# A nanobody against a Pseudonocardia DUF2283 protein

The target was a DUF2283 domain-containing protein from unclassified Pseudonocardia, possibly one domain of it.

Target sequence: MSVTLELDTSGDVAYLRFERLSADDARRVRTALVEDRQGVMYGALDFENEGKGRMVGLEILNASKRLPGRWLSEGENGE

Starting nanobody, numbered sequentially along the chain: EVQLVESGGGLVQAGGSLRLSCAASGRTDSVKTMGWFRQAPGKERTFVARIVWFNNDTYYADSVKGRFTISRDNAKNTVYLQMNSLKPEDTAIYYCAAGYRAFFSGEYDYWGQGTQVTVSS

In silico complex, binder last:
């Protein structure tokens, strides 16, 4: 089992995947938004089992500025 | 369960318009970013348009920019695709897709059954 990085270049959002879920399990994911006190949004944490389970992925905003450049060339582009 | 049901497909002459709808039902709390894909006979399914859940940003394939518009009605858990200036190359089965992610729209967890759009010359 490996961690994968996927990139949506049109929105400049990266997704770090820990688990691949069935559609049935996906409906039970809870997303926690990551925002600092100044209102800057950094991304989201996605947790299985309605938030009571493990993290299944991490959404990273502004990926081109926040991730090392070499990682961006290795990610898959989503559309 | 989450179900996506597309409607609005049909036969139209080149230059015409169609409006596709996709209604989400079931446990729709996990229905966030939504999009449209299409698959022509003998070809791979390709991206058409998507709308990001958090901020409603929209993105389009180059082949449809300026002609297609995606929009969403959150009160009805419904996404639309307004297709104008249709060309024979737009002929395909159109699929609605949705995922649980607030920002990332490169992957979708739920798919509809598809609706046929046929554009005659």
């Amino acid at each position: 089992m490996s961690v994968t990085l996927e990139l949506d270049t049109s929105g400049d959002v990266a997704y770090l995947r820990f688990e691949r879920l069935s559609a049935d399990d996906a409906r039970r994911v809870r997303t926690a938004l990551v925002e600092d006190r100044q209102g800057v949004m950094y991304g989201a944490l996605d947790f299985e089992n309605e938030g009571k389970g493990r993290m299944v992925g991490l959404e990273i905003l502004n990926a081109s500025k926040r991730l090392p450049g070499r990682w961006l060339s290795e990610g898959e582009n989503g559309e | 369960e989450v179900q996506l049901v597309e409607s609005g497909g049909g036969l139209v002459q080149a230059g015409g318009s169609l409006r596709l709808s996709c209604a989400a039902s079931g446990r729709t709390d996990s229905v966030k970013t939504m999009g449209w894909f299409r698959q022509a006979p003998g070809k791979e399914r390709t991206f058409v348009a998507r709308i990001v859940w958090f901020n409603n940003d929209t993105y389009y394939a180059d082949s449809v920019k300026g002609r297609f518009t995606i929009s969403r009605d959150n009160a009805k858990n419904t996404v639309y695709l307004q297709m104008n200036s249709l060309k024979p190359e737009d002929t395909a089965i159109y699929y609605c897709a949705a995922g649980y992610r607030a920002f990332f729209s490169g992957e979708y967890d739920y798919w509809g059954q598809g609706t046929q759009v046929t554009v005659s010359s």

No binding was measured here; every structure and outcome is a prediction.

## The CDR1 and CDR2 flanks and the core of CDR3

The V31I/D57S mutant scored level with the starting design, which remained the parent. Neither position made steady contact with the target before or after. A few contacts lapsed elsewhere, including the hydrogen bond from binder Arg101 to target Tyr15, at no net predicted cost.

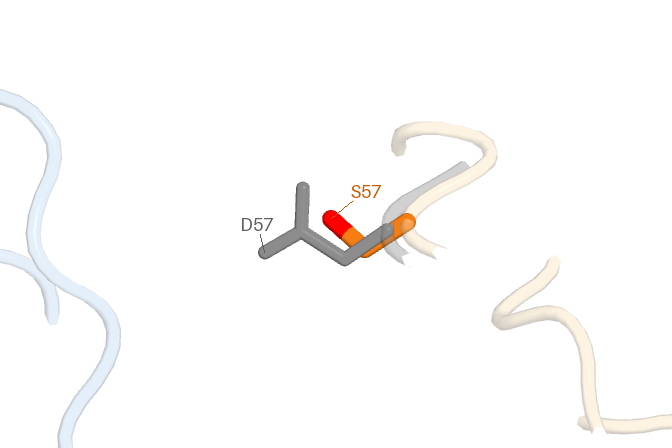
D57S with no target residue near enough to draw and the old binder laid onto the new pose; close-ups show old side chains gray, new ones orange and target residues blue. Here and below, any dashes link polar atoms that lie close in one sampled model; the text follows the consensus of the predictions, so the two can differ.

Y100P/F104G was a large predicted loss, with no reliable pose. Binder Tyr100 had hydrogen-bonded to target Tyr15 and leaned on Ala26, Val29 and Asp46. Binder Phe104 had covered target Glu6, Leu7, Asp8, Val13, Tyr15 and Glu59, with a backbone hydrogen bond to the last. Removing both rings probably stripped away much packing, and proline and glycine could also have distorted the loop.

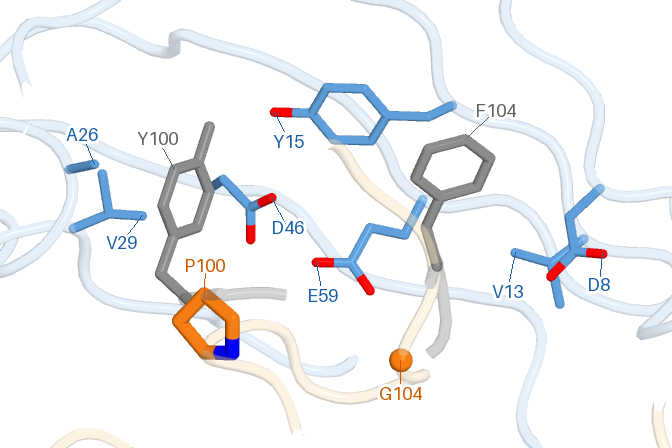
F104G and Y100P with target Asp8, Val13, Tyr15, Ala26, Val29, Asp46 and Glu59.

With V31I/D57S/Y100L, computed binding went up, and this mutant became the parent. Since the first two replacements had been neutral together, Y100L was the likely cause. Leucine gave up tyrosine's hydrogen bond and settled against the target helix at Ala26 and Arg27, which may suit a compact aliphatic side chain. The pose shifted: binder Lys32 reached target Thr31 and the Val29 backbone, and framework Phe47 met target Ser10, while some contacts were lost, including the salt bridge from binder Arg27 to target Glu50.

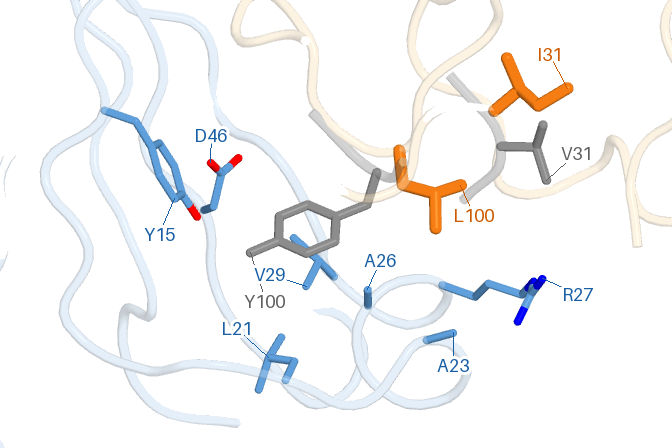
Y100L and V31I with target Tyr15, Leu21, Ala23, Ala26, Arg27, Val29 and Asp46.

## Along the target helix and sheet

Y110S alone was computed to be strongly unfavorable. Binder Tyr110 had hydrogen-bonded to target Arg27, and with serine the model could not place the nanobody with confidence. The shorter side chain presumably could not reach the arginine, but one lost bond hardly explained so large an effect in this parent.

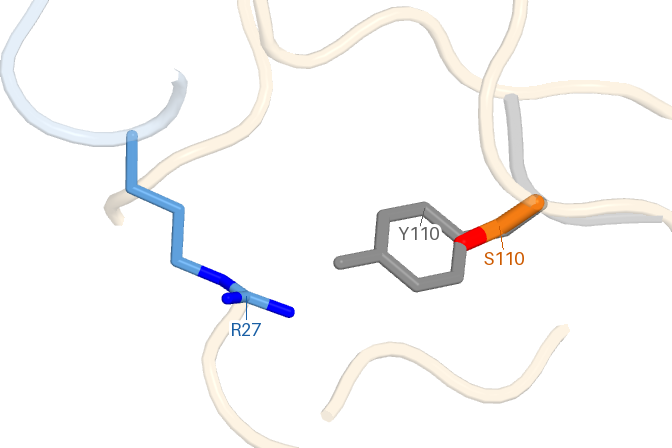
Y110S and target Arg27, with the mutant laid onto the parent's pose.

The I31T/S57D/R101F mutant scored below the parent. Binder position 31 stayed out of contact, and position 57 lost a glancing touch on target Met41. Binder Arg101 had lain against target Tyr15, Val29 and Glu59, hydrogen-bonding to Tyr15 and forming a salt bridge with Asp46. Phenylalanine kept only the packing on Tyr15 and Glu59. Losing a positive charge among acidic residues was a plausible cause, though not isolated.

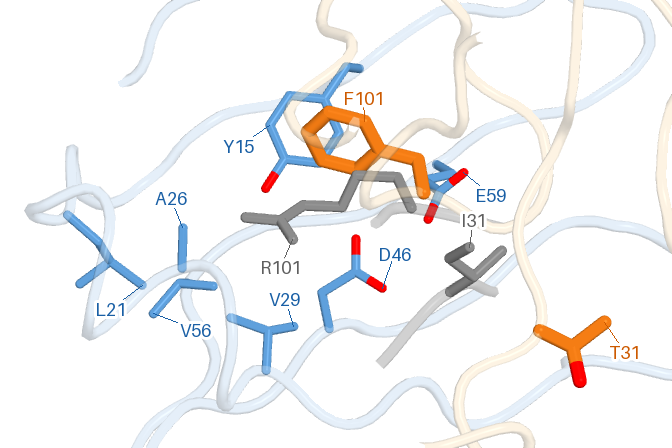
R101F and I31T with target Tyr15, Leu21, Ala26, Val29, Asp46, Val56 and Glu59.

R27W/F103Y/Y108V was far less likely to bind, by the model, and gave no dependable complex. Binder Arg27 had paired with target Asp24, while binder Tyr108 had rested on target Leu21 and Ala26 and hydrogen-bonded to the Leu21 backbone. Binder Phe103 had filled a largely nonpolar pocket formed by target Val13, Leu33, Met41, Gly43, Ala44, Glu59 and Leu61. An added hydroxyl might fit poorly there, but any of the three replacements could have contributed.

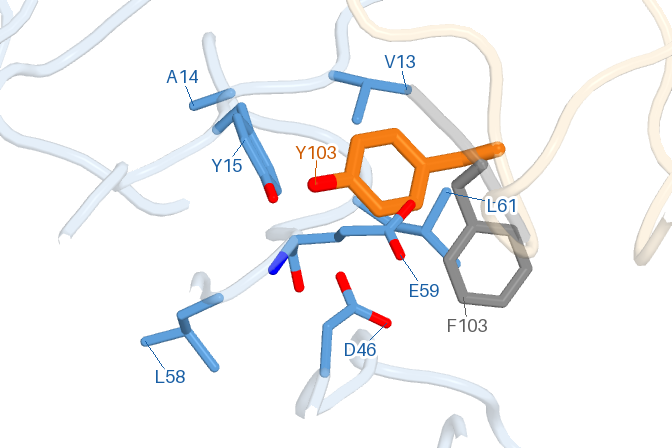
F103Y with target Val13, Ala14, Tyr15, Asp46, Leu58, Glu59 and Leu61, the mutant laid onto the parent's pose.

For S30Q/L100V/E107W, computed binding fell sharply and no convincing pose emerged. Binder Ser30 and Leu100 had both touched the target helix at Arg27, and binder Glu107 had formed salt bridges with target Arg17 and Arg20. Tryptophan could not replace that charge pairing, and valine may have been too short to reach the helix.

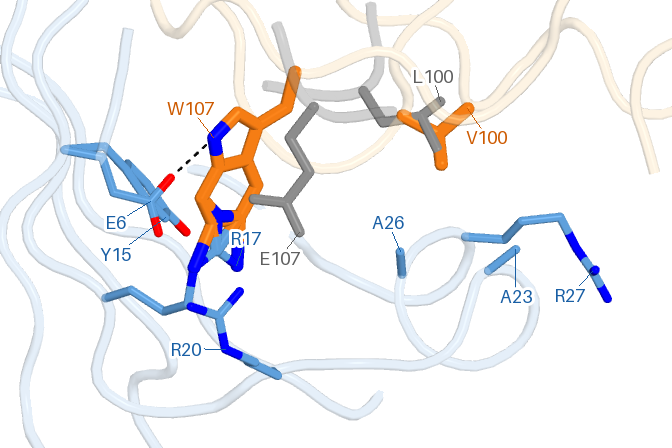
E107W and L100V with target Glu6, Tyr15, Arg17, Arg20, Ala23, Ala26 and Arg27.

S30H/S57N/F103Y was a predicted loss. Binder His30 added a hydrogen bond to the backbone of target Arg27, and binder Asn57 made no lasting contact. The pose shifted, leaving binder Tyr103 outside the pocket, against target Asp8, Val13 and Tyr15 and hydrogen-bonded to Glu6. Its backbone bond to target Glu59 was gone. This again suggested that the pocket disfavored a hydroxyl.

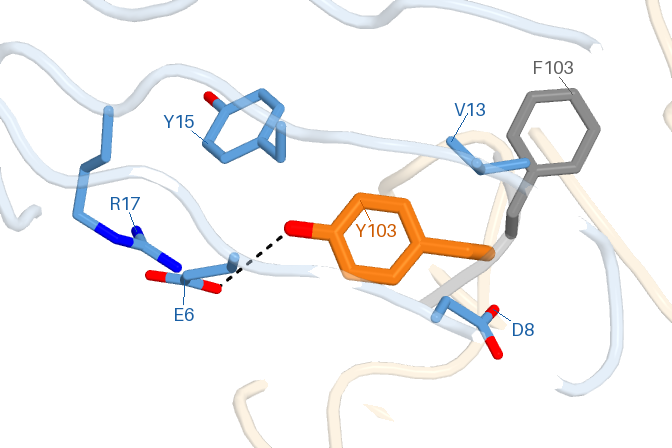
F103Y with target Glu6, Asp8, Val13, Tyr15 and Arg17, the old binder laid onto the new pose.

## CDR2 and the surface around target Asp8 and Tyr15

The S57R/S105E mutant scored far below the parent and could not be docked reliably. Binder Ser57 had only grazed target Met41, whereas binder Ser105 had made side-chain and backbone hydrogen bonds with target Asp8. Glutamate would put like charges together there, a likely penalty, although the bulky arginine may have added to it.

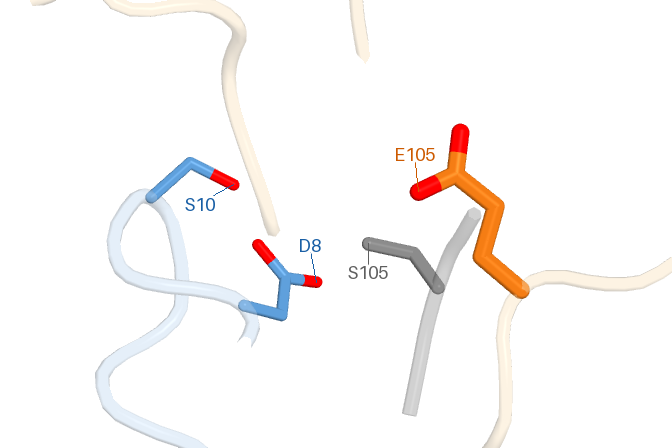
S105E with target Asp8 and Ser10.

L100G/R101L was computed to be very unfavorable, and its pose was uncertain. Glycine left no side chain to meet target Ala26 and Arg27. Leucine could offer neither arginine's hydrogen bond to target Tyr15 nor its salt bridge to Asp46. Two neighboring supports of CDR3 were probably weakened at once.

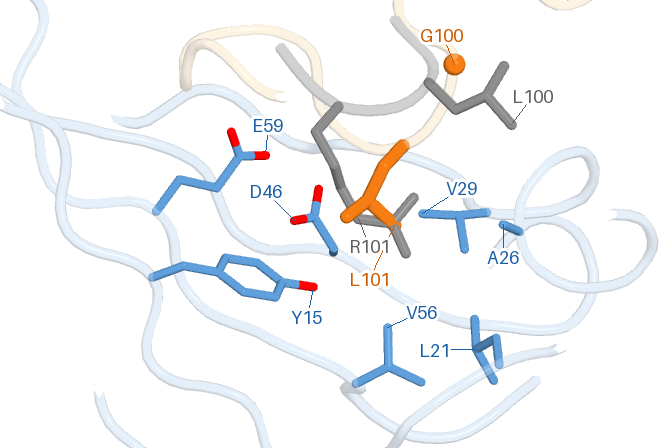
R101L and L100G with target Tyr15, Leu21, Ala26, Val29, Asp46, Val56 and Glu59, the mutant laid onto the parent's pose.

F54L was a predicted gain and was carried forward as the new parent. Leucine lay against the same target strand residues, Thr31 and Leu33, as phenylalanine had. Elsewhere, binder Phe47 gained a backbone hydrogen bond to target Ser10, and binder Ser105 lost a hydrogen bond to target Asp8. The smaller hydrophobic side chain may have seated more easily, but the contacts gave no clear explanation.

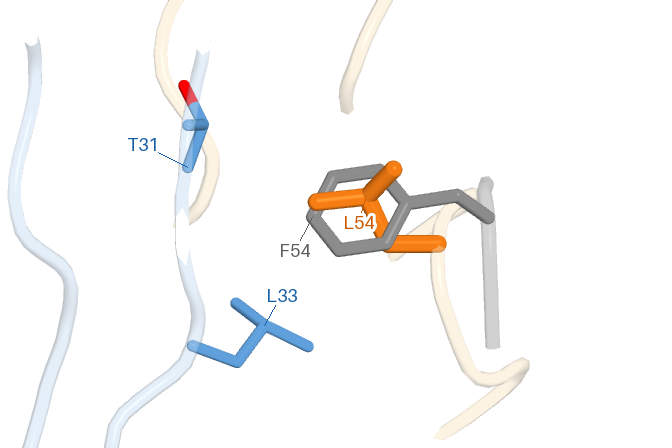
F54L with target Thr31 and Leu33.

## The CDR3 tip and the target's charged residues

S30L/E107Y made the nanobody much less likely to bind, by the model. Binder Leu30 touched target Arg27 just as serine had. Binder Tyr107, however, lost glutamate's salt bridge to target Arg17 and found no steady partner, and binder Leu100 and Tyr108 both came off target Ala26. Together with the earlier tryptophan mutant, this pointed to a need for acid at 107, though both mutants also changed position 30.

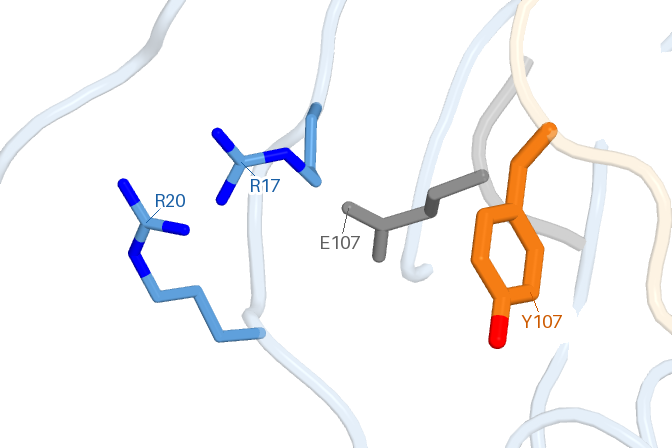
E107Y with target Arg17 and Arg20.

Computed binding went down with F103L alone. Leucine kept the backbone hydrogen bond to target Glu59 and touched Gly43 and Glu59, but no longer reached Val13, Leu33, Met41, Ala44 or Leu61. A renewed salt bridge from binder Arg27 to target Asp24 did not compensate. Hydrophobicity alone was apparently insufficient, and the pocket seemed to need the breadth of the phenyl ring.

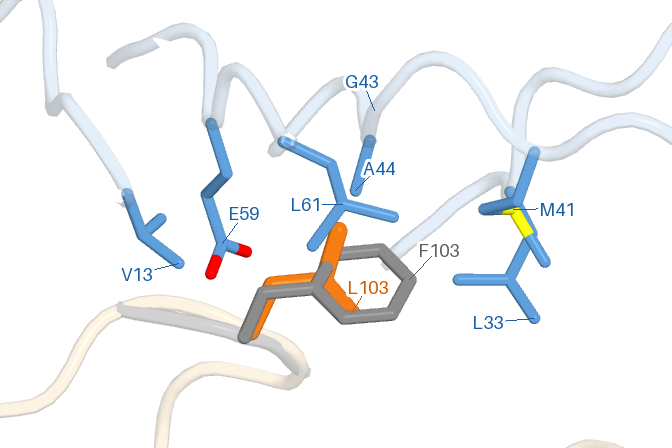
F103L with target Val13, Leu33, Met41, Gly43, Ala44, Glu59 and Leu61.

The single replacement G106D brought a large predicted loss and left no trustworthy pose. Binder Gly106 had made no steady target contact, so lost contacts could not account for it. Aspartate may have been repelled by nearby target Asp8, or the loop may have needed a backbone shape that glycine adopts most easily.

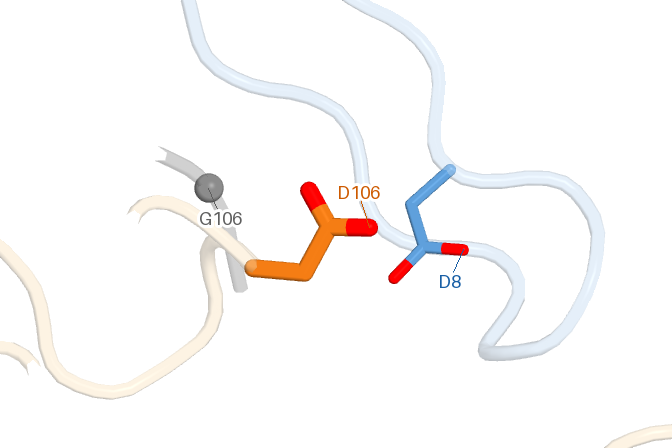
G106D with target Asp8.

L100Q/R101S scored well below the parent, by a large margin, without a settled pose. In this parent, binder Leu100 had rested on target Ala26 and Arg27, and binder Arg101 on target Tyr15 and Glu59. Glutamine brought a polar amide to the helix, while serine was short and uncharged. Both probably packed less well, and their effects could not be separated.

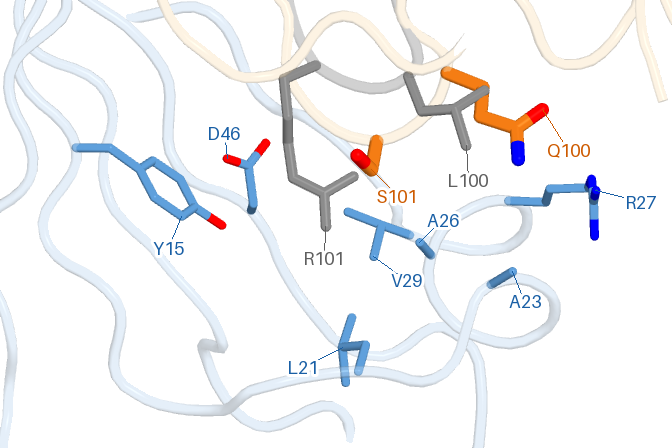
R101S and L100Q with target Tyr15, Leu21, Ala23, Ala26, Arg27, Val29 and Asp46, the mutant laid onto the parent's pose.

## The loop bases and the sheet pocket

T33S/Y110S was computed to be favorable and became the parent. Binder position 33 had no steady target contact as either residue. Ser110 gave up tyrosine's hydrogen bond to target Arg27, while binder Phe103 regained packing on target Glu59. These contacts did little to explain the result. Y110S had been strongly unfavorable earlier, so its effect appeared to depend on T33S, the intervening F54L or both.

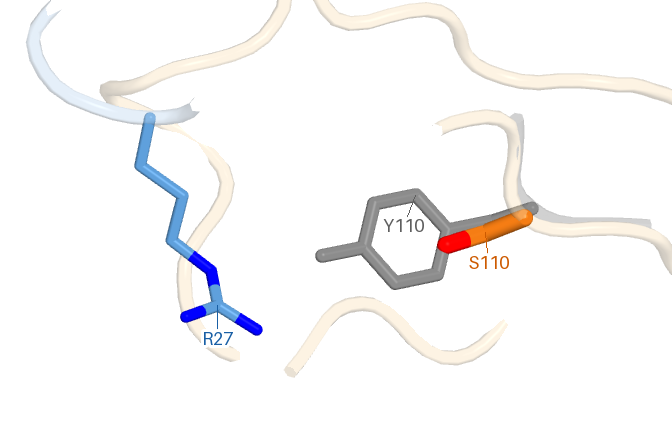
Y110S with target Arg27.

With F103Q/Y108S, computed binding dropped steeply and the model found no credible pose. Glutamine put a polar group in place of the ring that had filled the target's nonpolar pocket. Serine was probably too short to keep binder Tyr108's packing on target Ala26 or its hydrogen bond to the Leu21 backbone. Either change could have been damaging.

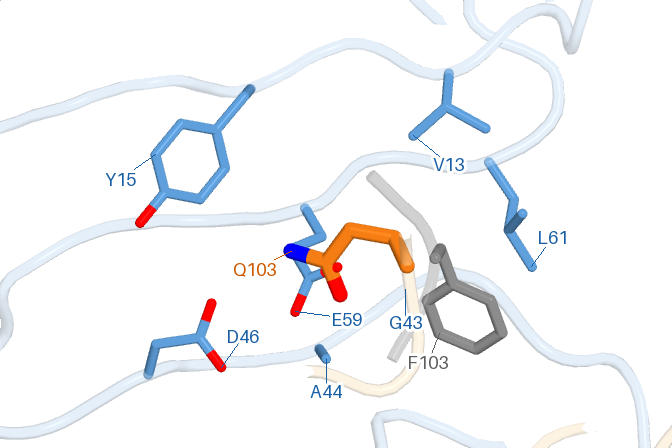
F103Q with target Val13, Tyr15, Gly43, Ala44, Asp46, Glu59 and Leu61, the mutant laid onto the parent's pose.

## What the target wants from a binder

The best design carried V31I/T33S/F54L/D57S/Y100L/Y110S. It scored far above the starting nanobody, with a confidently predicted interface.

Final sequence: EVQLVESGGGLVQAGGSLRLSCAASGRTDSIKSMGWFRQAPGKERTFVARIVWLNNSTYYADSVKGRFTISRDNAKNTVYLQMNSLKPEDTAIYYCAAGLRAFFSGEYDSWGQGTQVTVSS

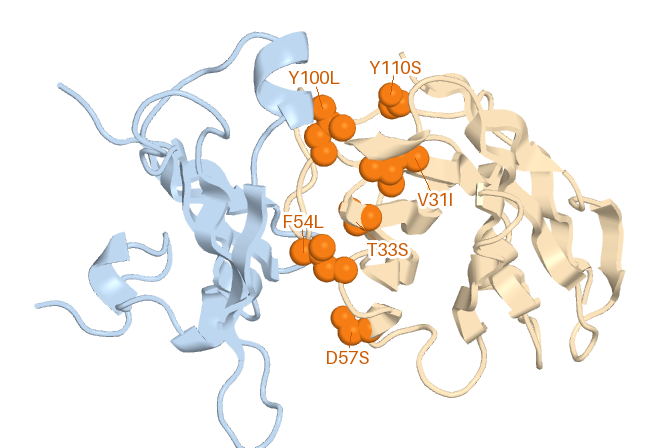
The whole final complex, with the target pale blue, the binder pale orange and side chains that differ from the start as orange spheres.

The predictions favored an interface carried by CDR3, with the backbone of binder residues 102 to 104 hydrogen-bonded to target Glu59. Phenylalanine at 103 best filled the pocket around target Val13, Leu33, Met41 and Leu61. Leucine there was a predicted loss on its own, as was every mutant carrying tyrosine or glutamine. Binder Phe104 supplied a second ring over target Val13 and Tyr15.

Around that core, the model preferred leucine at binder 100 against the helix and at binder 54 against target Thr31 and Leu33. It also favored keeping binder Arg101 near target Asp46 and Glu59, binder Glu107 facing target Arg17 and Arg20, and binder Tyr108 by target Leu21 and Ala26. Residues 101, 104, 107 and 108 were only ever changed alongside others, so their individual importance remained an inference.

The predictions argued against acids at binder 105 and 106 near target Asp8, against glycine or polar residues in place of the hydrophobic anchors, and against aromatics at 107. Serine at 110 was favored only in the company of Ser33 and Leu54.